# A Two-Helix Face on a Bacterial Receiver Domain: A Worked Example in Minibinder Design

The target is a response regulator receiver domain-containing protein from Mucilaginibacter.

Target sequence: MPTTILFIEDNTDIRENTTELLELEGYQVITADNGTDGISMAKLHHPNLIISDVVMRGMDGFEVFELLLLDHNTRDIPFIFTSAMSERSHMEKALSIGYCNYLVKPYDDKDLFLIIEKVLGFPR

Starting binder, a 68-residue minibinder: SVEALIAQLIQAIMAARGNPPLADRVTAVFEKVIDARRAGKEEVSPELLRQVERVVREAQEYFARMNQ

Predicted complex (target, then binder):
Amino acid sequence: MPTTILFIEDNTDIRENTTELLELEGYQVITADNGTDGISMAKLHHPNLIISDVVMRGMDGFEVFELLLLDHNTRDIPFIFTSAMSERSHMEKALSIGYCNYLVKPYDDKDLFLIIEKVLGFPR
Amino acid sequence: SVEALIAQLIQAIMAARGNPPLADRVTAVFEKVIDARRAGKEEVSPELLRQVERVVREAQEYFARMNQ
Repeated sequence: MPTTILFIEDNTDIRENTTELLELEGYQVITADNGTDGISMAKLHHPNLIISDVVMRGMDGFEVFELLLLDHNTRDIPFIFTSAMSERSHMEKALSIGYCNYLVKPYDDKDLFLIIEKVLGFPR
Repeated sequence: SVEALIAQLIQAIMAARGNPPLADRVTAVFEKVIDARRAGKEEVSPELLRQVERVVREAQEYFARMNQ
């Protein structure tokens, strides 16, 4: 079975382009354009990995992460945050909670694939 | 502070992977601290603090045993 990634991104162009990139690399991709739907998709589909924007309208990526940790069925799913460099305070917050899976926009395909492989347990 | 406790509890949840009963206990304490943050509290009760310290210690001891 292919590795399934849930991609939570409220920008339509980024969501569609990144989905295509991941699918070409061999991943199955499920998408959500907001945090609330992202949680629903995680509970319904049990993806192998979740990648989420930090800054989104309504529920932000940190709240998504915290809510998934509260549910025994989703708390073990690996999680990658993405955010723009201009949102440095969000990166510092992620580091302060001991979670180091963080990707800063803009990133190239190589950076995206490397962090996914790291988080999924493809050791070097 | 409440944020420091949240960071410790997230790390404890990660450390308790592979032991569902322990992870459930850590998560229950985590939810109480999240609720305190939502209520605007800067500190948790002494009783809740003791619960945090206990589950964090249990998670750390479990992780250490599994990596020997």

Every structure and every verdict on binding below was computed from a modelled interface, and none was measured in a laboratory.

## Helix 1 and the far end of helix 2

Trial 1 combined I6N + R37Q. In the binder's helix 1, Ile6 made only marginal contact with the target's Glu66. Arg37, in helix 2, formed a salt bridge with Glu66, though it also sat near the like-charged Lys93 of the target. Predicted binding was reduced, and the starting design remained the current lead. The variant could not be placed reliably, so there were no new contacts to read. Glutamine carries no charge and cannot replace the salt bridge, which may have contributed, but the trial does not separate the two swaps.

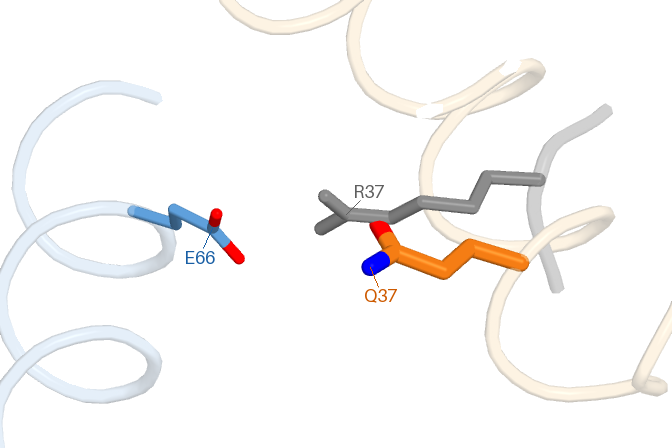
Close-up of R37Q beside the target's Glu66, with the old side chain in gray, the new one in orange and the target's residues in blue. Dashes in these pictures mark polar contacts in a single prediction; the text counts only contacts that most of the models share.

Trial 2 paired I13F + R37Q. Ile13, in helix 1, rested against the target's Leu69, while Arg37 again held Glu66. The modelled interface deteriorated sharply, and the lead did not change. Again the model offered no dependable placement. Phenylalanine is bulkier than isoleucine and may have fitted poorly at position 13, but the lost charge at position 37 is an equally open explanation.

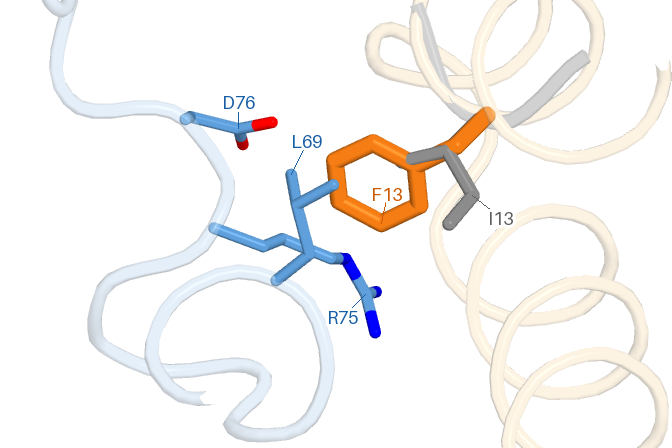
Close-up of I13F laid onto the earlier design's pose, with the target's Leu69, Arg75 and Asp76.

## The start of helix 2

Trial 3 made one swap, A23G. Ala23, near the start of the binder's helix 2, had only slight contact with the target's Arg75. The modelled interface improved, and the A23G design became the current lead. Gly23 now made a hydrogen bond to Arg75 through its own backbone, the side chain of the binder's Arg17 gained one to the backbone of Arg75, and Arg37 no longer sat close to Lys93. Glycine has no side chain beyond a hydrogen, so the likely benefit was room for a closer approach.

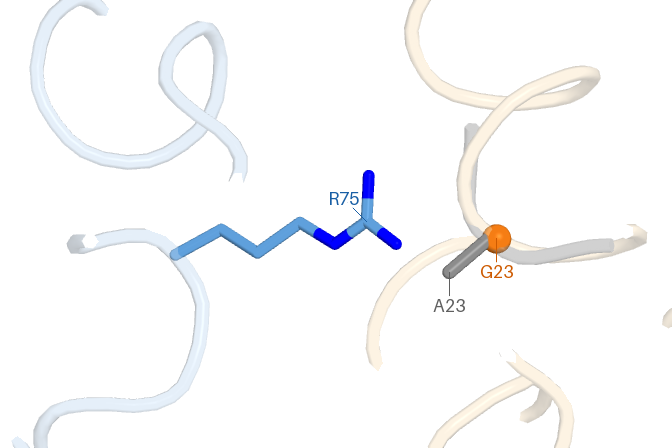
Close-up of A23G beside the target's Arg75.

Trial 4 tested D24T. In the current lead, Asp24 of helix 2 formed a salt bridge with the target's Arg75 and a hydrogen bond to its His72. Predicted binding was reduced, so Asp24 was kept. Thr24 made no lasting contact with the target, and the backbone hydrogen bond from Gly23 to Arg75 disappeared too. New contacts from Gln11 to Ser96 and from Ile34 to Glu66 did not make up the difference. The probable reason is charge: threonine is neutral and cannot pair with arginine as aspartate does.

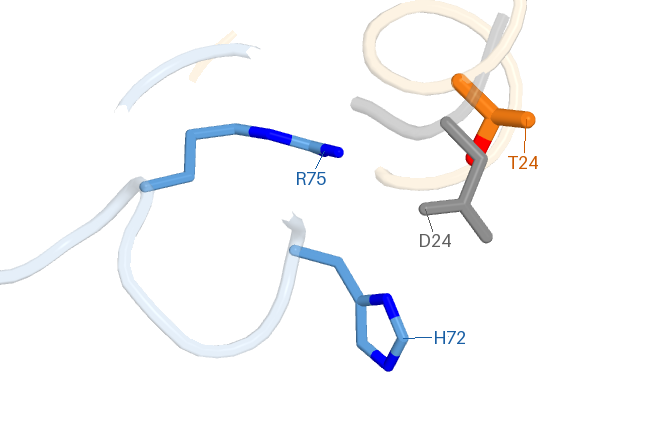
Close-up of D24T with the target's His72 and Arg75.

Trial 5 brought together R17Y + G23K + T27W. Arg17, in the loop between the helices, formed a salt bridge with the target's Asp76 and a hydrogen bond to the backbone of Arg75. Gly23 supplied its backbone hydrogen bond to Arg75, and Thr27 lay against Leu70 while hydrogen bonding to Arg75. The modelled interaction became much weaker, and the lead stood. No trustworthy arrangement emerged. Replacing Arg17 removed a positive charge facing Asp76, while G23K put one near Arg75; either could have hurt, as could the bulk of Trp27, and the trial cannot apportion the loss.

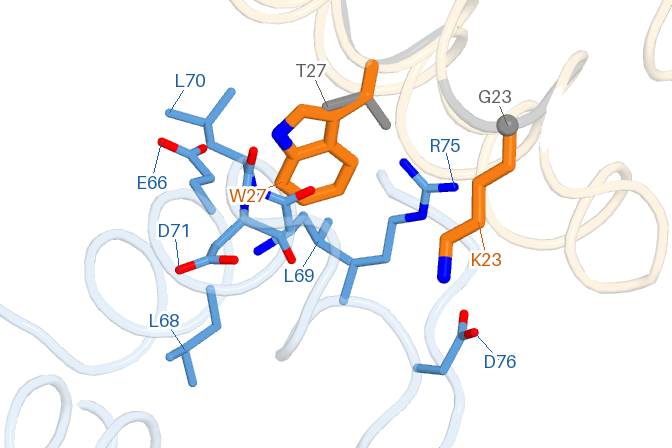
Close-up of G23K and T27W laid onto the earlier design's pose, with target residues including Leu69, Leu70 and Arg75.

Trial 6 joined P20Q + D24Y. Pro20, at the beginning of helix 2, had a weak contact with the target's Arg75, and Asp24 held both His72 and Arg75. The modelled interface deteriorated, leaving the lead in place. Gln20 found no stable partner. Tyr24 lay against His72, but the salt bridge to Arg75 was gone. That missing charge pair is the likelier cause, although P20Q was not tested separately.

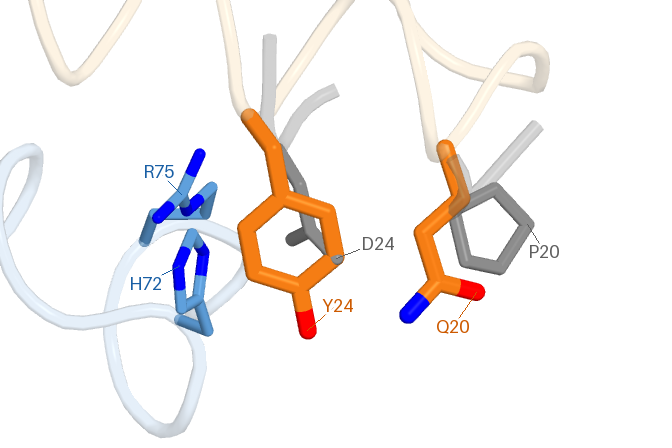
Close-up of P20Q and D24Y with the target's His72 and Arg75.

Trial 7 set P20K beside I34A. Pro20 still had its weak contact with Arg75, and Ile34, farther along helix 2, had a similarly slight one with Glu66. Predicted binding was greatly reduced, and neither swap was carried forward. Lys20 settled against His72, but Ala34 had no lasting contact, and several contacts made by Met14, Arg17 and Phe30 were lost. Lysine added positive charge in the neighborhood of Arg75, which may have been unfavorable; the smaller Ala34 may also have mattered.

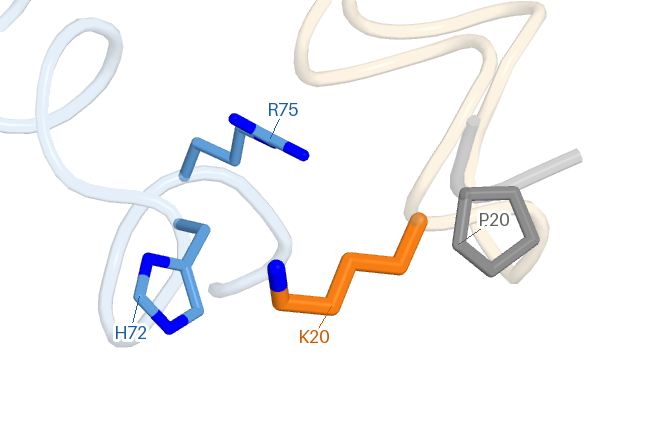
Close-up of P20K with the target's His72 and Arg75.

## The loop and the middle of helix 2

Trial 8 merged I13M + R17K + F30I. Ile13 touched Leu69, Arg17 held Asp76 and the backbone of Arg75, and Phe30 of helix 2 covered the target's Glu66, Leu69 and Leu70. The modelled interaction weakened severely, and the lead was retained. The model could not settle on a pose. R17K preserved the positive charge and the other two swaps preserved greasy character, so simple loss of charge or polarity does not explain the result.

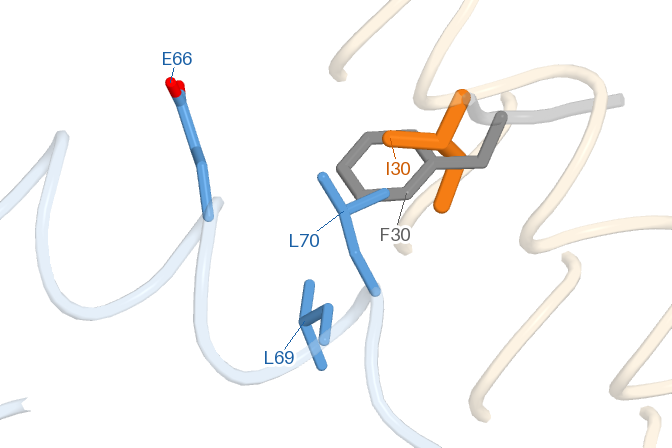
Close-up of F30I with the target's Glu66, Leu69 and Leu70.

Trial 9 coupled T27S + F30L. Thr27 touched Leu70 and hydrogen bonded to Arg75, while Phe30 covered Glu66, Leu69 and Leu70. Predicted binding was improved, and both swaps entered the current lead. Ser27 kept the earlier contacts and added a side-chain hydrogen bond to the backbone of Leu69. Leu30 touched only Leu70, but Met14 now reached Leu69 and Ile13 reached Arg75. Arg17 lost its hydrogen bond to the backbone of Arg75. Serine keeps threonine's hydroxyl in a smaller side chain, which may have helped, though the credit cannot be divided between the two swaps.

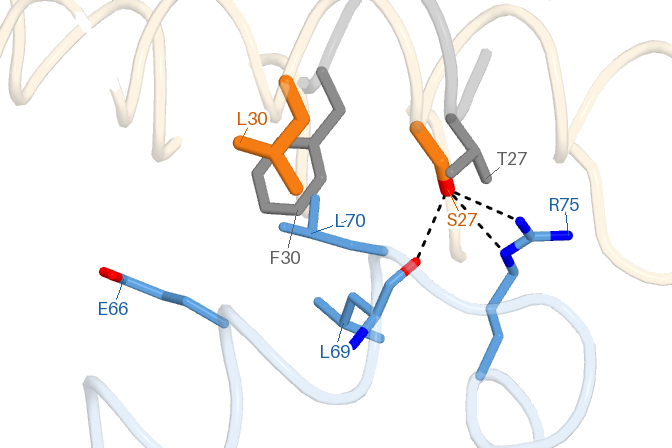
Close-up of T27S and F30L with the target's Glu66, Leu69, Leu70 and Arg75.

## The greasy face of helix 1 and its neighbors

Trial 10 tried I10T + Q11R. Ile10, in helix 1, nestled among the target's Phe65, Leu69 and Ile97; Gln11 touched Ile97. The modelled interface deteriorated, and the lead held. Thr10 still touched the same three residues, and the side chain of Arg11 gained a hydrogen bond to the backbone of Ser96. Threonine is more polar than isoleucine, a plausible drawback among greasy neighbors, but this pair does not isolate it.

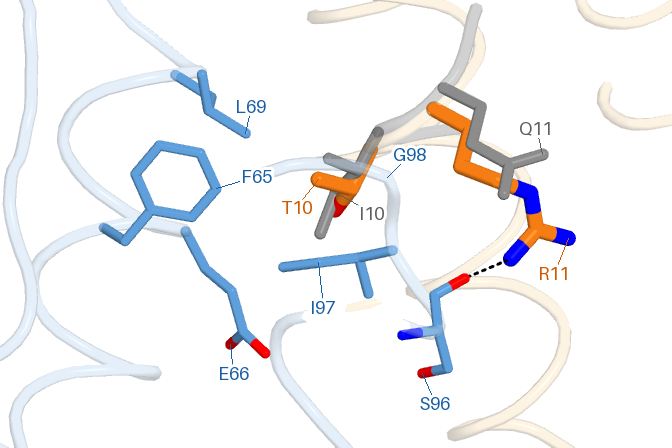
Close-up of I10T and Q11R with target residues including Phe65, Leu69, Ser96 and Ile97.

Trial 11 grouped M14A + S27R + E31V. Met14 of helix 1 touched Leu69 and Tyr99, Ser27 made its hydrogen bonds to Arg75 and the backbone of Leu69, and Glu31 of helix 2 lay against Leu70. Predicted binding fell steeply, and the lead was unchanged. No reliable pose was available for comparison. Arg27 would have placed a positive charge near Arg75, one possible cause among three swaps.

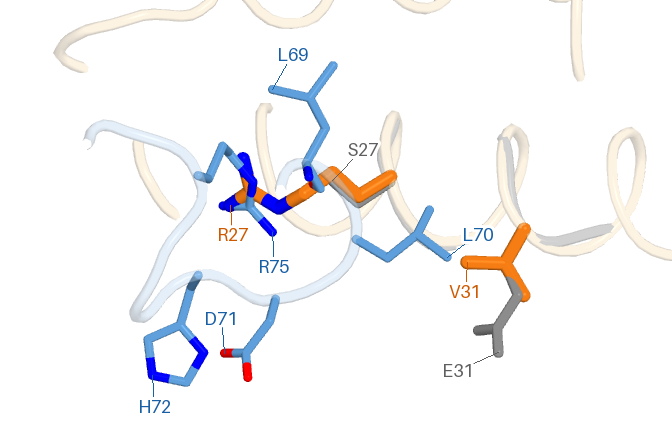
Close-up of S27R and E31V laid onto the earlier design's pose, with target residues including Leu69, Leu70 and Arg75.

Trial 12 examined I10T alone. Ile10 had the same three greasy neighbors as before. The modelled interaction got weaker, so isoleucine stayed. Thr10 kept Phe65 and Leu69 but lost Ile97, and Met14 lost Leu69. With no other swap present, the loss belongs to I10T, probably because threonine offers less greasy surface.

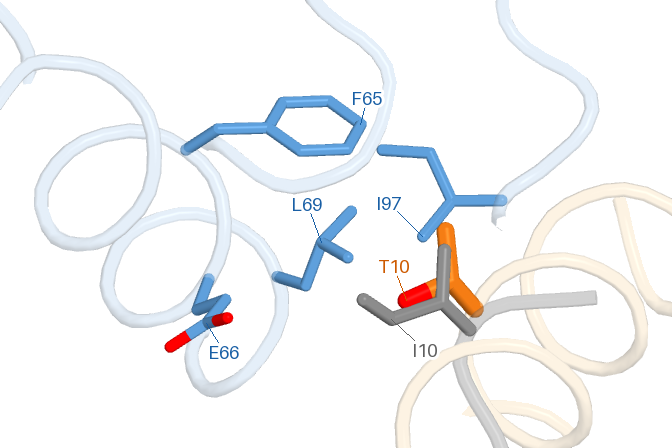
Close-up of I10T with the target's Phe65, Glu66, Leu69 and Ile97.

Trial 13 assembled I10T + Q11R + F63H. Ile10 and Gln11 had their usual contacts, while Phe63, in the binder's helix 3, had no steady contact with the target. Predicted binding was reduced, and the lead remained. His63 made no steady contact either; Thr10 kept its three neighbors, and Arg11 again bonded to the backbone of Ser96. The more polar Thr10 remains a reasonable suspect, while the contacts say nothing clear about F63H.

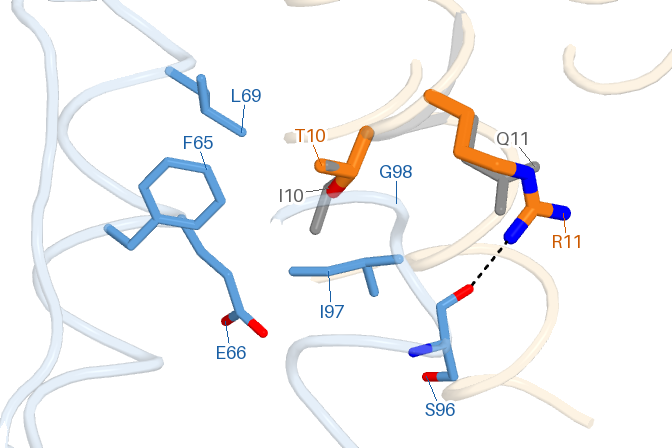
Close-up of I10T and Q11R with target residues including Phe65, Leu69, Ser96 and Ile97.

Trial 14 united A7H + Q11Y + S27V. Ala7 of helix 1 grazed Ile97, Gln11 touched the same residue, and Ser27 held Leu69, Leu70 and Arg75. The modelled interface deteriorated badly, and none of the swaps was kept. His7 touched Lys93 and Ile97, and Tyr11 moved to Gly98. Val27 touched Leu70 and Arg75 but had lost both hydrogen bonds, as expected of a side chain without a hydroxyl. That loss may have contributed, alongside the two larger residues in helix 1.

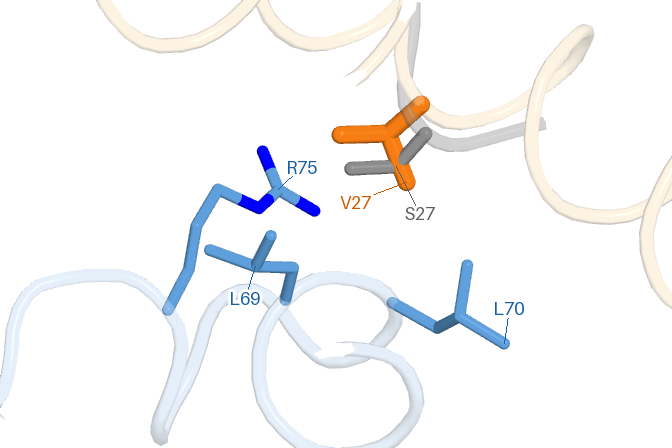
Close-up of S27V with the target's Leu69, Leu70 and Arg75.

Trial 15 looked at Q11R by itself. Gln11 touched Ile97. Predicted binding was essentially unchanged, so the existing lead was kept. Arg11 retained Ile97 and gained a side-chain hydrogen bond to the backbone of Ser96. The contacts do not show why this extra bond brought no predicted gain.

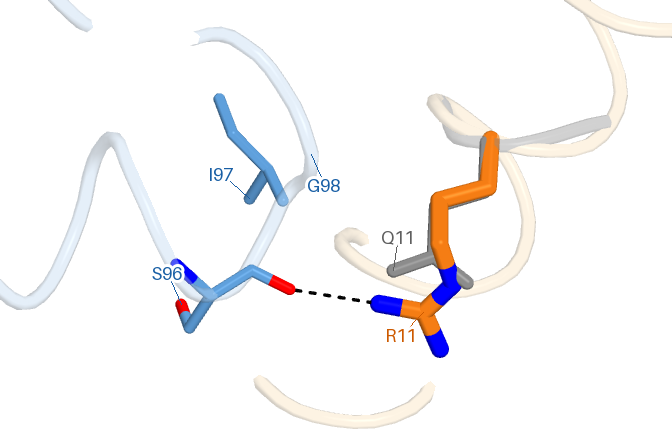
Close-up of Q11R with the target's Ser96, Ile97 and Gly98.

## Leu69, Arg75 and the helix ends

Trial 16 linked I13V + A15E + P20E. Ile13 touched Leu69 and Arg75, Ala15 of helix 1 had no steady contact with the target, and Pro20 had its weak contact with Arg75. The modelled interface improved, and all three swaps joined the lead. Val13 kept Leu69 but released Arg75, Glu15 remained without a steady contact, and Glu20 made a backbone hydrogen bond to Arg75. A negative charge near Arg75 may also have helped, but the three contributions were not separated.

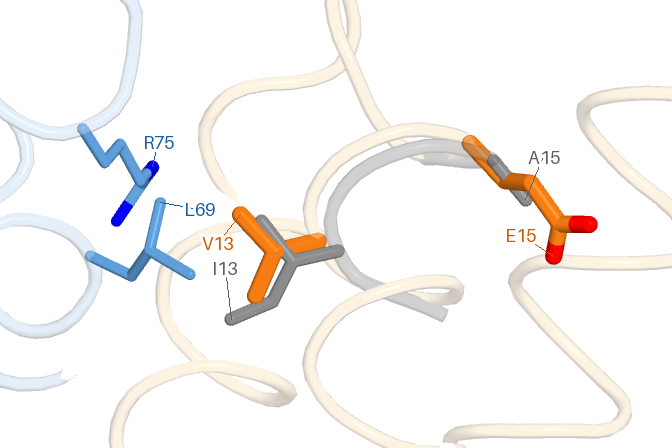
Close-up of I13V and A15E with the target's Leu69 and Arg75.

This last lead was the best design overall, with predicted binding far better than the start. It carried I13V + A15E + P20E + A23G + T27S + F30L.

Final binder: SVEALIAQLIQAVMEARGNEPLGDRVSAVLEKVIDARRAGKEEVSPELLRQVERVVREAQEYFARMNQ

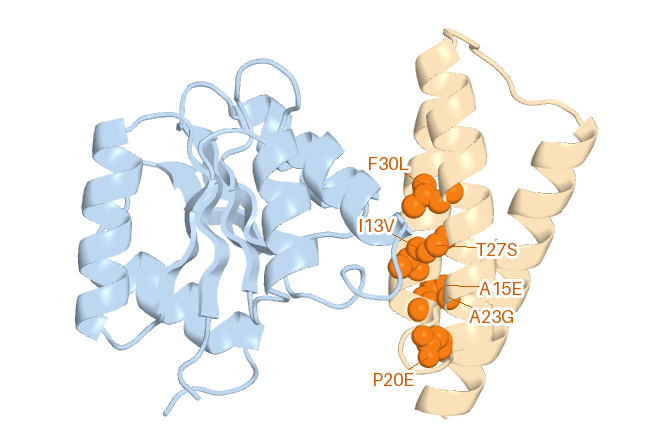
The whole final complex, with the target in pale blue, the binder in pale orange and the side chains that differ from the start as orange spheres.

## What this target wants from a binder

The predictions favor a greasy strip on helix 1 facing the target's Phe65, Leu69 and Ile97. Position 10 gives the clearest lesson: it wants isoleucine, since threonine lowered predicted binding even on its own. Position 13 suits a modest greasy residue such as valine, while phenylalanine and methionine appeared only in losing combinations. Position 11 accepts glutamine or arginine about equally.

Around the target's Arg75, the predictions favor aspartate at position 24 and glycine at position 23, both supported by single swaps. Glutamate at position 20 looks promising, but it arrived with two other changes. Added positive charge here is best avoided, though lysine at 20 or 23 and arginine at 27 were never tested alone.

Position 27 appears to want a small side chain with a hydroxyl, and position 30 a leucine; those two swaps succeeded together, so their shares are unknown. Arginine at positions 17 and 37 matches the target's Asp76 and Glu66, and every combination that replaced either one lost ground, though never in isolation.